The target is an HD-GYP domain-containing protein from Bacillota, possibly a single domain of it.

Target sequence: MRREELYTAALLHDIGKIKLEQGLLSKSGPLTPDEWLAIRRHPPLGVAIVRQMDPETPAGIIGSILYHHERWDGKGYFGLAGADIPVGARVLAVADALDAMISNRPYRPRLSWEEALAEIERNAGTQFDPDLAAGAARYLHNIVETRFRTAASCL

Starting binder: MKLEIIASDPDDPDIYWARRLETGNVFPVFNSPEVIAQFAPENQETIRRVIAEYDERAAAEAAR

Here is the predicted structure of the unmutated complex.
Amino acid sequence: MRREELYTAALLHDIGKIKLEQGLLSKSGPLTPDEWLAIRRHPPLGVAIVRQMDPETPAGIIGSILYHHERWDGKGYFGLAGADIPVGARVLAVADALDAMISNRPYRPRLSWEEALAEIERNAGTQFDPDLAAGAARYLHNIVETRFRTAASCL
Amino acid sequence: MKLEIIASDPDDPDIYWARRLETGNVFPVFNSPEVIAQFAPENQETIRRVIAEYDERAAAEAAR
């Protein structure tokens, strides 16, 4: 998948949520089965929106948006597993999870880079493609080491 | 994998909802050659065939 396609998919992967009822997105507490079904519609709704914006949207972007909530173990939105999940969606799943972990949320402070690394490693082969998770973990490990060495040099 | 198409999508005519018969799972498929090609090769022919069969039945129903 081309770098530009991954960037576009990352920007637009949740755009289908604009079609969901606002109260559903803001609800605290557990979702009912019907509310869960409604939320599961946002990937295909997002594909429809993106195609209205650009009818020539590349297949890599479509596949990434459509399946970005699939889990490597098949326990995601639609039950696709392993290599049945397009690679762009597998990459996006790791990137989206990392962004969620290191971003502040109304109900939870962000995780440290060390905590995010541990979570990526813990979920390799379940939530995430194990090869992509290993690559992300190596990347995060290098960030942690670099930030520590840079801070020590400034002292 | 063994599939049947259970519905076309109400918001996008290129999206079909498929049920995987082995598991009962329902998932969306975008009906374009390039998106279908992202599946494992053995599943691509199945996906194309069940979509074509669904469209043929829908066309026959509409013609009545």

Every structure and binding effect described here is a computational prediction, with no experimental measurement behind it.

The first design puts asparagine in place of the binder's Asp11, a loop residue that forms a salt bridge with the target's Arg41. The substitution is predicted to be harmless, though no gain, and the starting binder remains the incumbent, the best design so far. Asn11 gives up the bridge and rests against the target's Leu45, so this charge pair seems dispensable here.

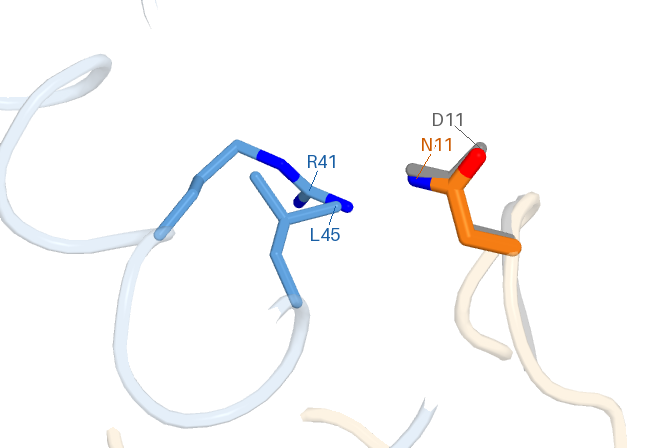
Asparagine in place of Asp11 near the target's Arg41 and Leu45, with the old side chain gray, the new one orange and target residues blue. In every panel, a dashed line is a polar contact in that particular model; a bond that most other predictions lack is treated as absent in the text.

Two substitutions come together in the binder's first helix: phenylalanine in place of Glu34, which grazes the target's Ala59, and asparagine in place of Gln38, which hydrogen-bonds to that alanine's backbone and lies against the target's Pro86. The pair is predicted to be harmful and is dropped. The complex cannot be modelled with confidence, so neither substitution can be singled out.

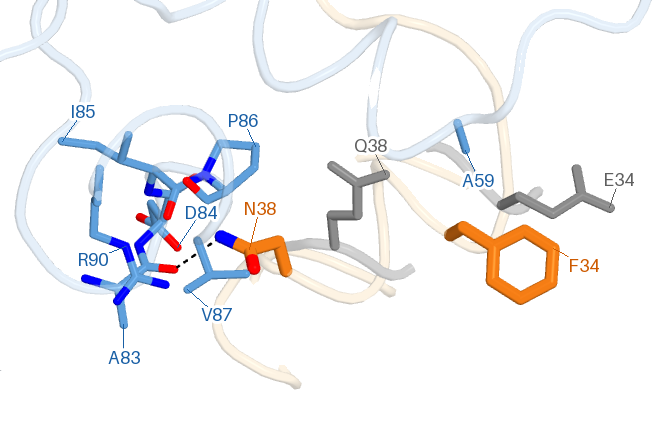
Phenylalanine in place of Glu34 and asparagine in place of Gln38, with target residues including Ala59 and Pro86.

Next come glutamate in place of the binder's Asp11, the partner of the target's Arg41, and leucine in place of Phe30, which sits on the third strand against the target's Val47, Arg51 and Ile62. Predicted to be helpful, this design becomes the incumbent. Glu11 meets the target's Leu45, Leu30 keeps Arg51 and Ile62, and the binder's Pro28 gains contact with the target's Pro44. The smaller leucine may let the strand settle closer, but the credit belongs to the pair.

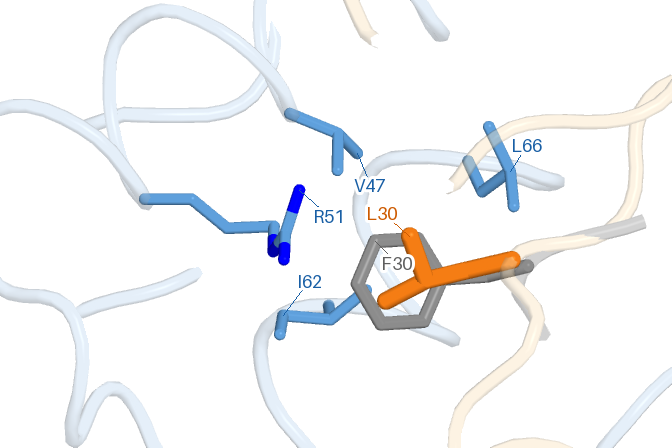
Leucine in place of Phe30, with the target's Val47, Arg51, Ile62 and Leu66.

Isoleucine goes in place of the binder's Val26, a third-strand residue that only brushes the target's Phe78. The predicted effect is neutral, and valine stays. Ile26 is just as peripheral, so its extra carbon probably has nothing to fill. Elsewhere, a salt bridge from the binder's Glu11 to the target's Lys19 appears without evident benefit.

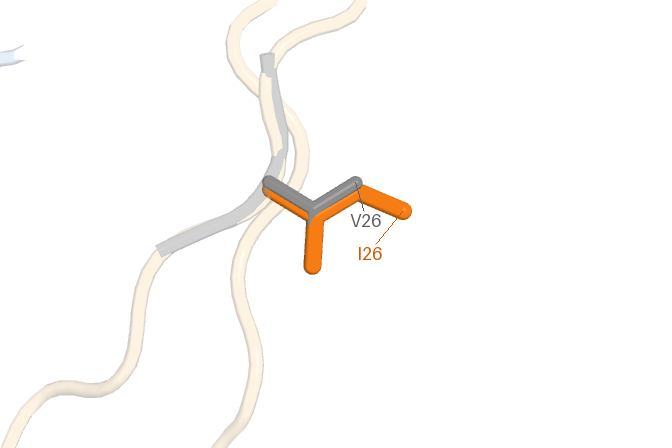
Isoleucine in place of Val26, with no target residue near enough to be drawn.

On the binder's second strand, valine is tried in place of Ile15, which nestles against the target's Pro44 and Val47. This is predicted to be harmful, so isoleucine is kept. Val15 reaches only Pro44, and the binder's Leu30 loses the target's Ile62. Isoleucine's extra length is probably needed to cover this nonpolar patch.

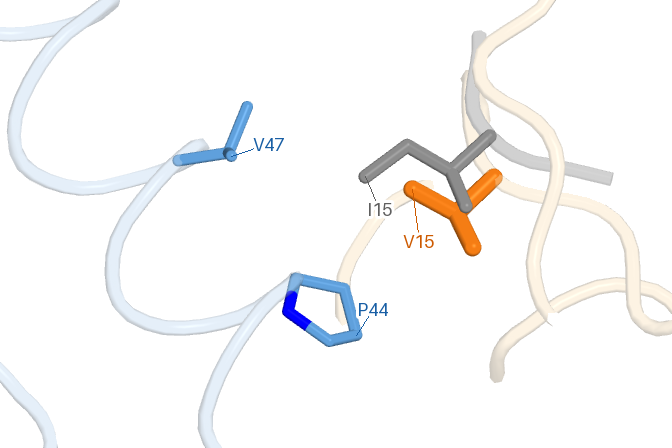
Valine in place of Ile15, with the target's Pro44 and Val47.

The next design has phenylalanine in place of the binder's Asp9, a loop residue salt-bridged to the target's Arg41. The change is predicted to be helpful and is carried forward. The ring lies across the target's Arg41, Pro44 and Leu45, while the binder's Glu11 takes over the bridge. The gain may come from clearing a charged group away from a largely nonpolar surface while still giving Arg41 a partner.

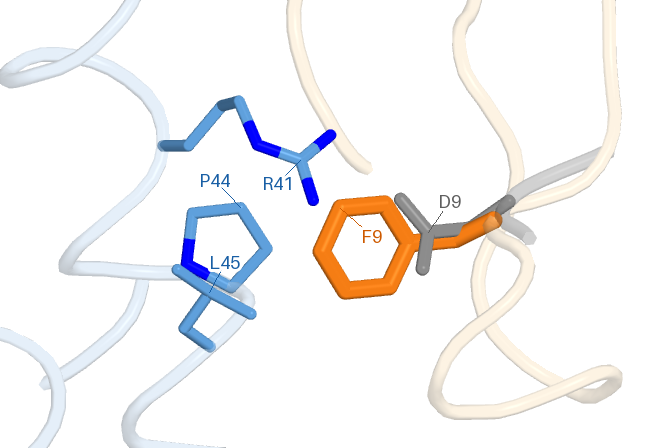
Phenylalanine in place of Asp9, with the target's Arg41, Pro44 and Leu45.

Leucine in place of the binder's Glu11, which now touches the target's Arg41 and Leu45, is combined with isoleucine in place of Val29, which skims the target's Tyr67. Together they are predicted to be harmful, and the incumbent stands. Leu11 makes only glancing contact with the target's Leu45, Ala48 and Gln52, and Ile29 stays marginal. With Asp9 already gone, leaving Arg41 without an acidic partner is a plausible cost, though Ile29 may contribute.

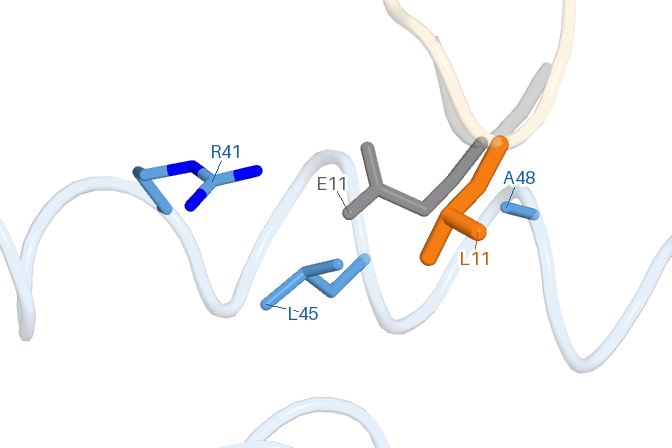
Leucine in place of Glu11, with the target's Arg41, Leu45 and Ala48.

In the loop after the binder's first helix, arginine goes in place of Phe39, which leans on the target's Tyr67. The prediction is that this is helpful, making it the new incumbent. Arg39 lies along the target's Tyr67, Leu80 and Asp84, hydrogen-bonds to Tyr67 and the Asp84 backbone, and forms a salt bridge with Asp84. The binder's Ala40 also gains a backbone hydrogen bond to Asp84, although Leu30 slips off the target's Ile62. Arginine likely suits this mixed site because its long stem covers nonpolar atoms while its charged tip satisfies polar ones.

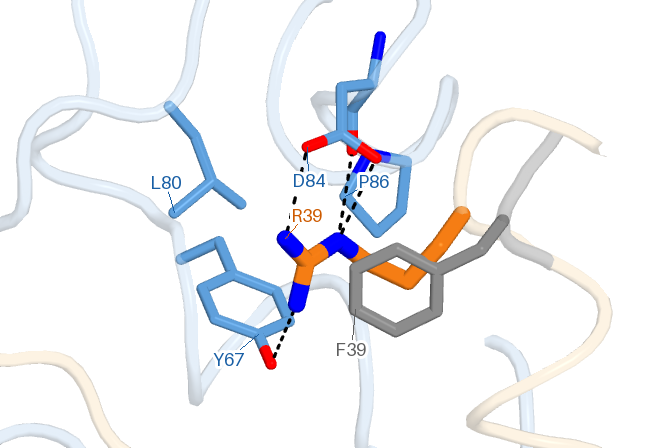
Arginine in place of Phe39, with the target's Tyr67, Leu80, Asp84 and Pro86.

Valine is then tried in place of the binder's Arg39, with its links to the target's Tyr67, Leu80 and Asp84. A harmful effect is predicted, and arginine stays. Val39 hardly reaches the target's Ala83 and Asp84, and the binder's Ala40 loses its hold on Asp84. Valine appears too short and too nonpolar to sustain the network.

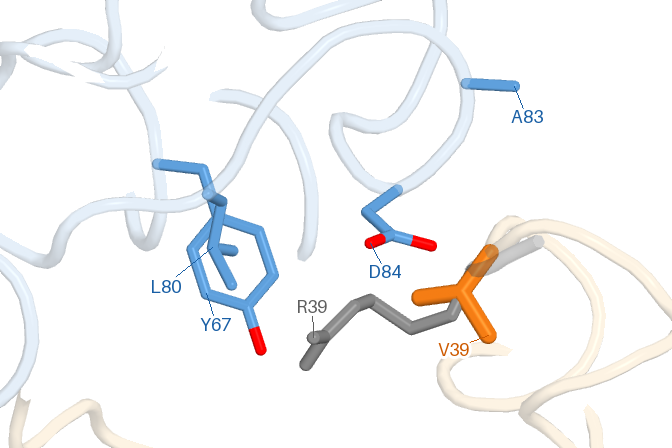
Valine in place of Arg39, with the target's Tyr67, Leu80, Ala83 and Asp84.

Another design sets tryptophan in place of the binder's Pro28, a third-strand residue tucked among the target's Pro44, Leu66, Tyr67 and Phe78, with a backbone hydrogen bond to Tyr67. It is predicted to be severely harmful and is discarded. Trp28 keeps the hydrogen bond and most of those neighbours but no longer packs against Tyr67, and the binder's Trp17 loses Pro44 and Phe78. The site probably fits compact proline closely, so a large ring disturbs the surrounding packing.

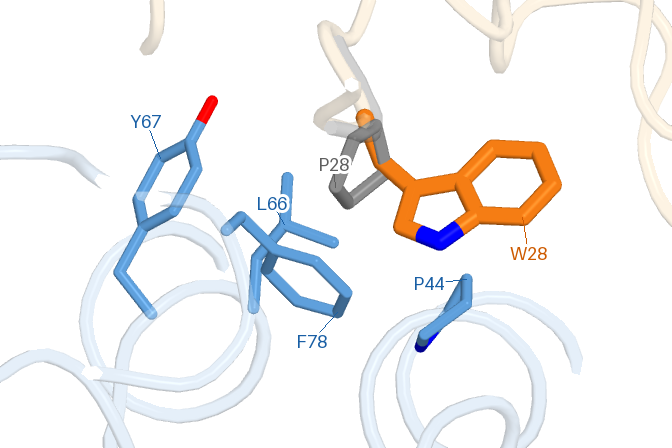
Tryptophan in place of Pro28, with the target's Pro44, Leu66, Tyr67 and Phe78.

Histidine goes in place of the binder's Phe9, whose ring covers the target's Arg41, Pro44 and Leu45. The swap is predicted to be harmful, leaving the incumbent unchanged. His9 retains only Leu45, and the binder's Glu11 leaves Arg41 and Leu45 for the target's Lys19. The binder's Ile15 picks up the target's Ala48, evidently too little to compensate. Like aspartate, histidine may be too polar for this spot.

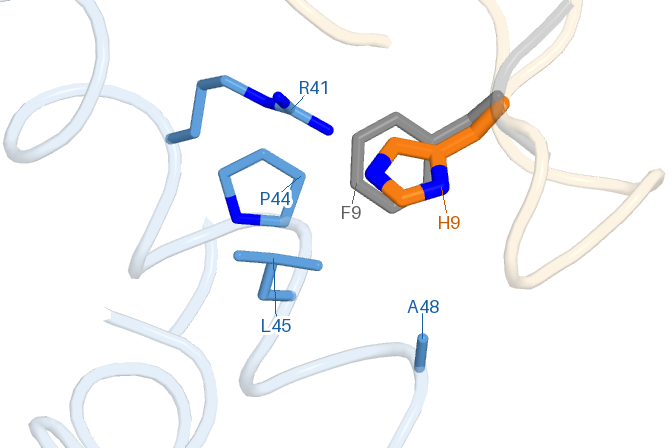
Histidine in place of Phe9, with the target's Arg41, Pro44, Leu45 and Ala48.

Back on the third strand, tryptophan is put in place of the binder's Phe27, which rests on the target's Phe78 and Leu80. This is predicted to be harmless but no advance, so phenylalanine remains. Trp27 keeps both contacts and adds a hydrogen bond to the Phe78 backbone. That bond may merely replace one to water, leaving the two rings about equivalent.

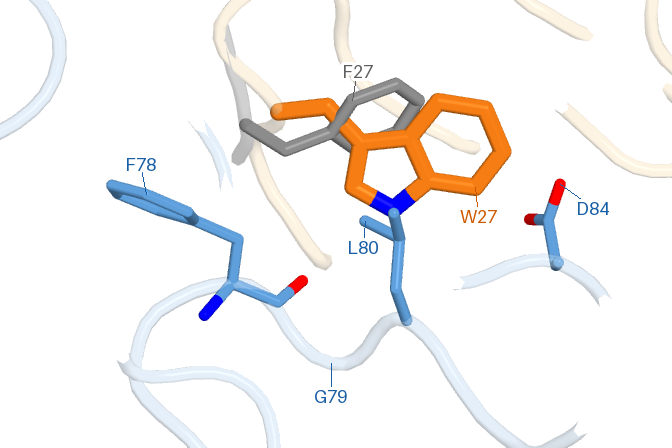
Tryptophan in place of Phe27, with the target's Phe78, Gly79, Leu80 and Asp84.

The following design pairs phenylalanine in place of the binder's Arg39, the partner of the target's Tyr67, Leu80 and Asp84, with phenylalanine in place of Ile47, which sits in the second helix without lasting target contact. The combination is predicted to be harmful and is set aside. Phe39 touches the target's Tyr67 and Pro86, while Phe47 stays out of the interface. The binder's Ala40 lets go of Asp84, though Arg20 bridges to it and Leu30 regains the target's Ile62. Given the earlier results at position 39, losing arginine is the likelier cause, but Phe47 is not tested alone.

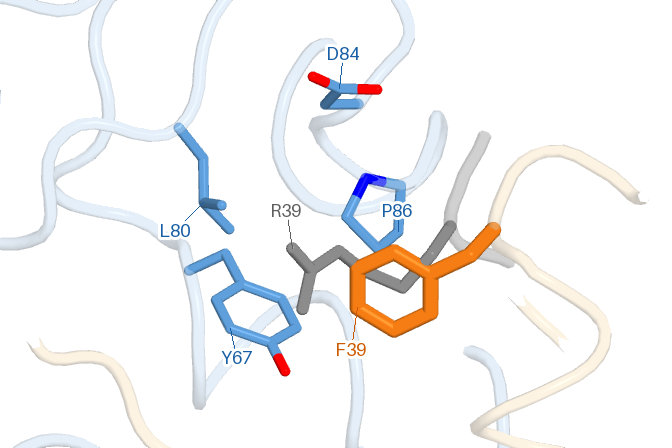
Phenylalanine in place of Arg39, with the target's Tyr67, Leu80, Asp84 and Pro86.

Alanine goes in place of the binder's Glu34, at the fringe of the target's Ala59. Predicted binding is essentially unchanged, and glutamate stays. Ala34 makes the same faint contact, suggesting that the acidic side chain contributes little.

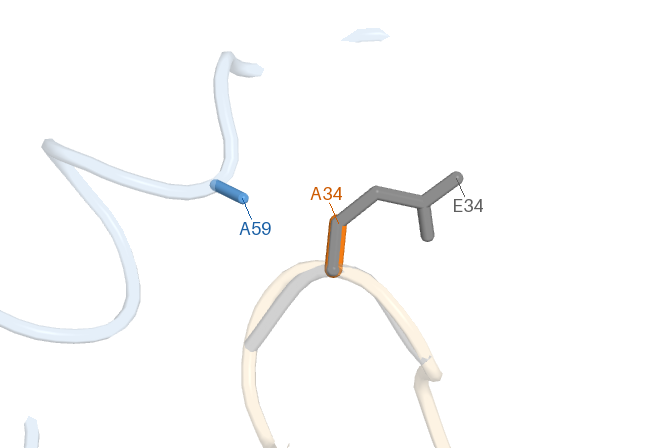
Alanine in place of Glu34, with the target's Ala59.

Tyrosine in place of the binder's Gln38, which contacts the target's Ala59 backbone and Pro86, comes with glutamate in place of Ala40, which holds the target's Asp84. The pair is predicted to be harmless, without displacing the incumbent. Tyr38 trades the hydrogen bond for packing across the target's Ala59, Gly60, Pro86 and Val87. Glu40 keeps the backbone bond to Asp84 and adds the target's Ala83, while the binder's Arg39 stops packing against the target's Tyr67. Gains and losses may simply cancel.

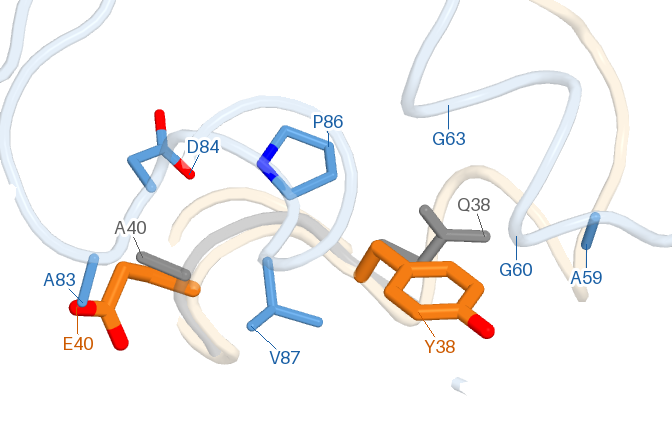
Tyrosine in place of Gln38 and glutamate in place of Ala40, with target residues including Ala59, Asp84 and Pro86.

Glycine is tried in place of the binder's Phe9, the ring over the target's Arg41, Pro44 and Leu45. This is predicted to be harmless, and the incumbent keeps its place. Gly9 has no persistent target contact. Elsewhere, the binder's Arg20 hydrogen-bonds to the backbone of the target's Phe78 and Gly79, and Pro28 loses its packing on the target's Tyr67. The contacts do not fully explain the result, but avoiding an ill-suited polar group at position 9 may matter more than supplying a ring.

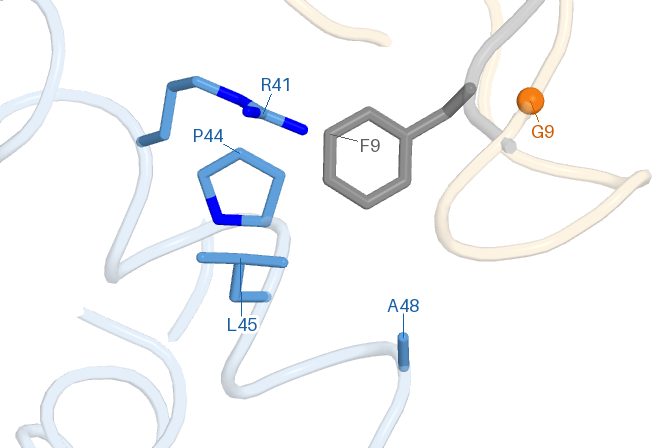
Glycine in place of Phe9, with the target's Arg41, Pro44, Leu45 and Ala48.

Methionine goes in place of the binder's Pro28, enclosed by the target's Pro44, Leu66, Tyr67 and Phe78. The predicted effect is very harmful, and proline is retained. No reliable pose emerges, so there are no new contacts to read. Taken with tryptophan, this suggests that the site needs proline's small size or rigid backbone, and that being nonpolar is not enough.

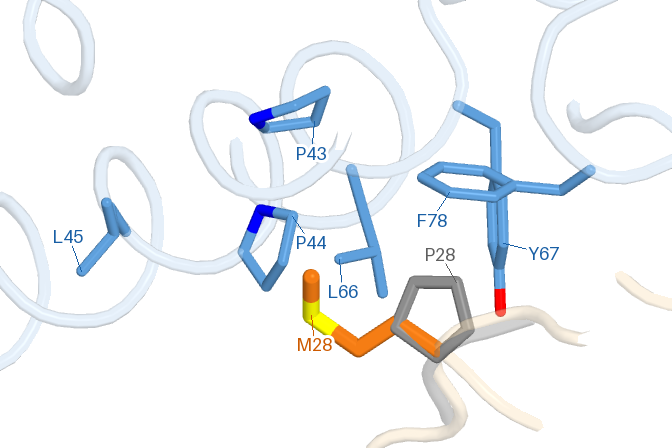
Methionine in place of Pro28, laid onto the earlier design's pose, with target residues including Pro44, Leu66, Tyr67 and Phe78.

The best design overall carries phenylalanine in place of Asp9, glutamate in place of Asp11, leucine in place of Phe30 and arginine in place of Phe39. It is predicted to bind far better than the starting binder, with a confidently modelled interface.

Final binder: MKLEIIASFPEDPDIYWARRLETGNVFPVLNSPEVIAQRAPENQETIRRVIAEYDERAAAEAAR

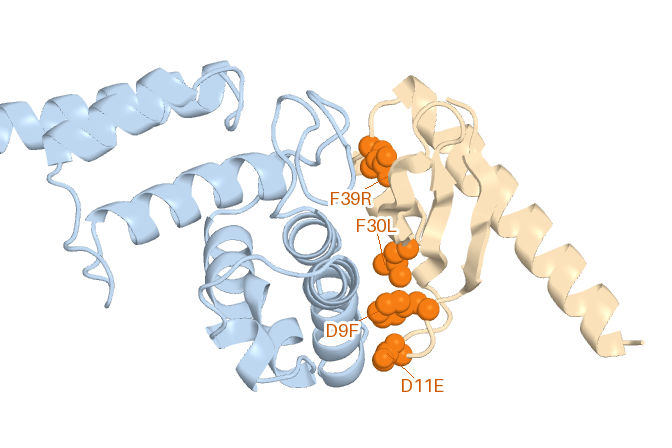
The whole final complex, with the target pale blue, the binder pale orange and the side chains that differ from the start as orange spheres.

The predictions favor a closely fitted nonpolar core over the target's Pro44, Val47, Leu66, Tyr67, Phe78 and Leu80. On the binder, that means proline at 28, isoleucine rather than valine at 15, and an aromatic ring at 27, with the untested Trp17 alongside. Leucine at 30 is favored in company with Glu11.

Around that core, the predictions favor complementary charges: arginine at binder position 39 for the target's Tyr67 and Asp84, supported by the backbone of residue 40, and probably an acid at 11 for the target's Arg41. The binder's Asp12 and Asp14 pair with the target's Arg51 but are never varied. Position 9 accepts phenylalanine or glycine, and the conservative or trimming changes at 26 and 34 make little difference. The things to avoid, on these predictions, are larger side chains at 28, a shorter one at 15, nonpolar replacements at 39, and aspartate or histidine at 9.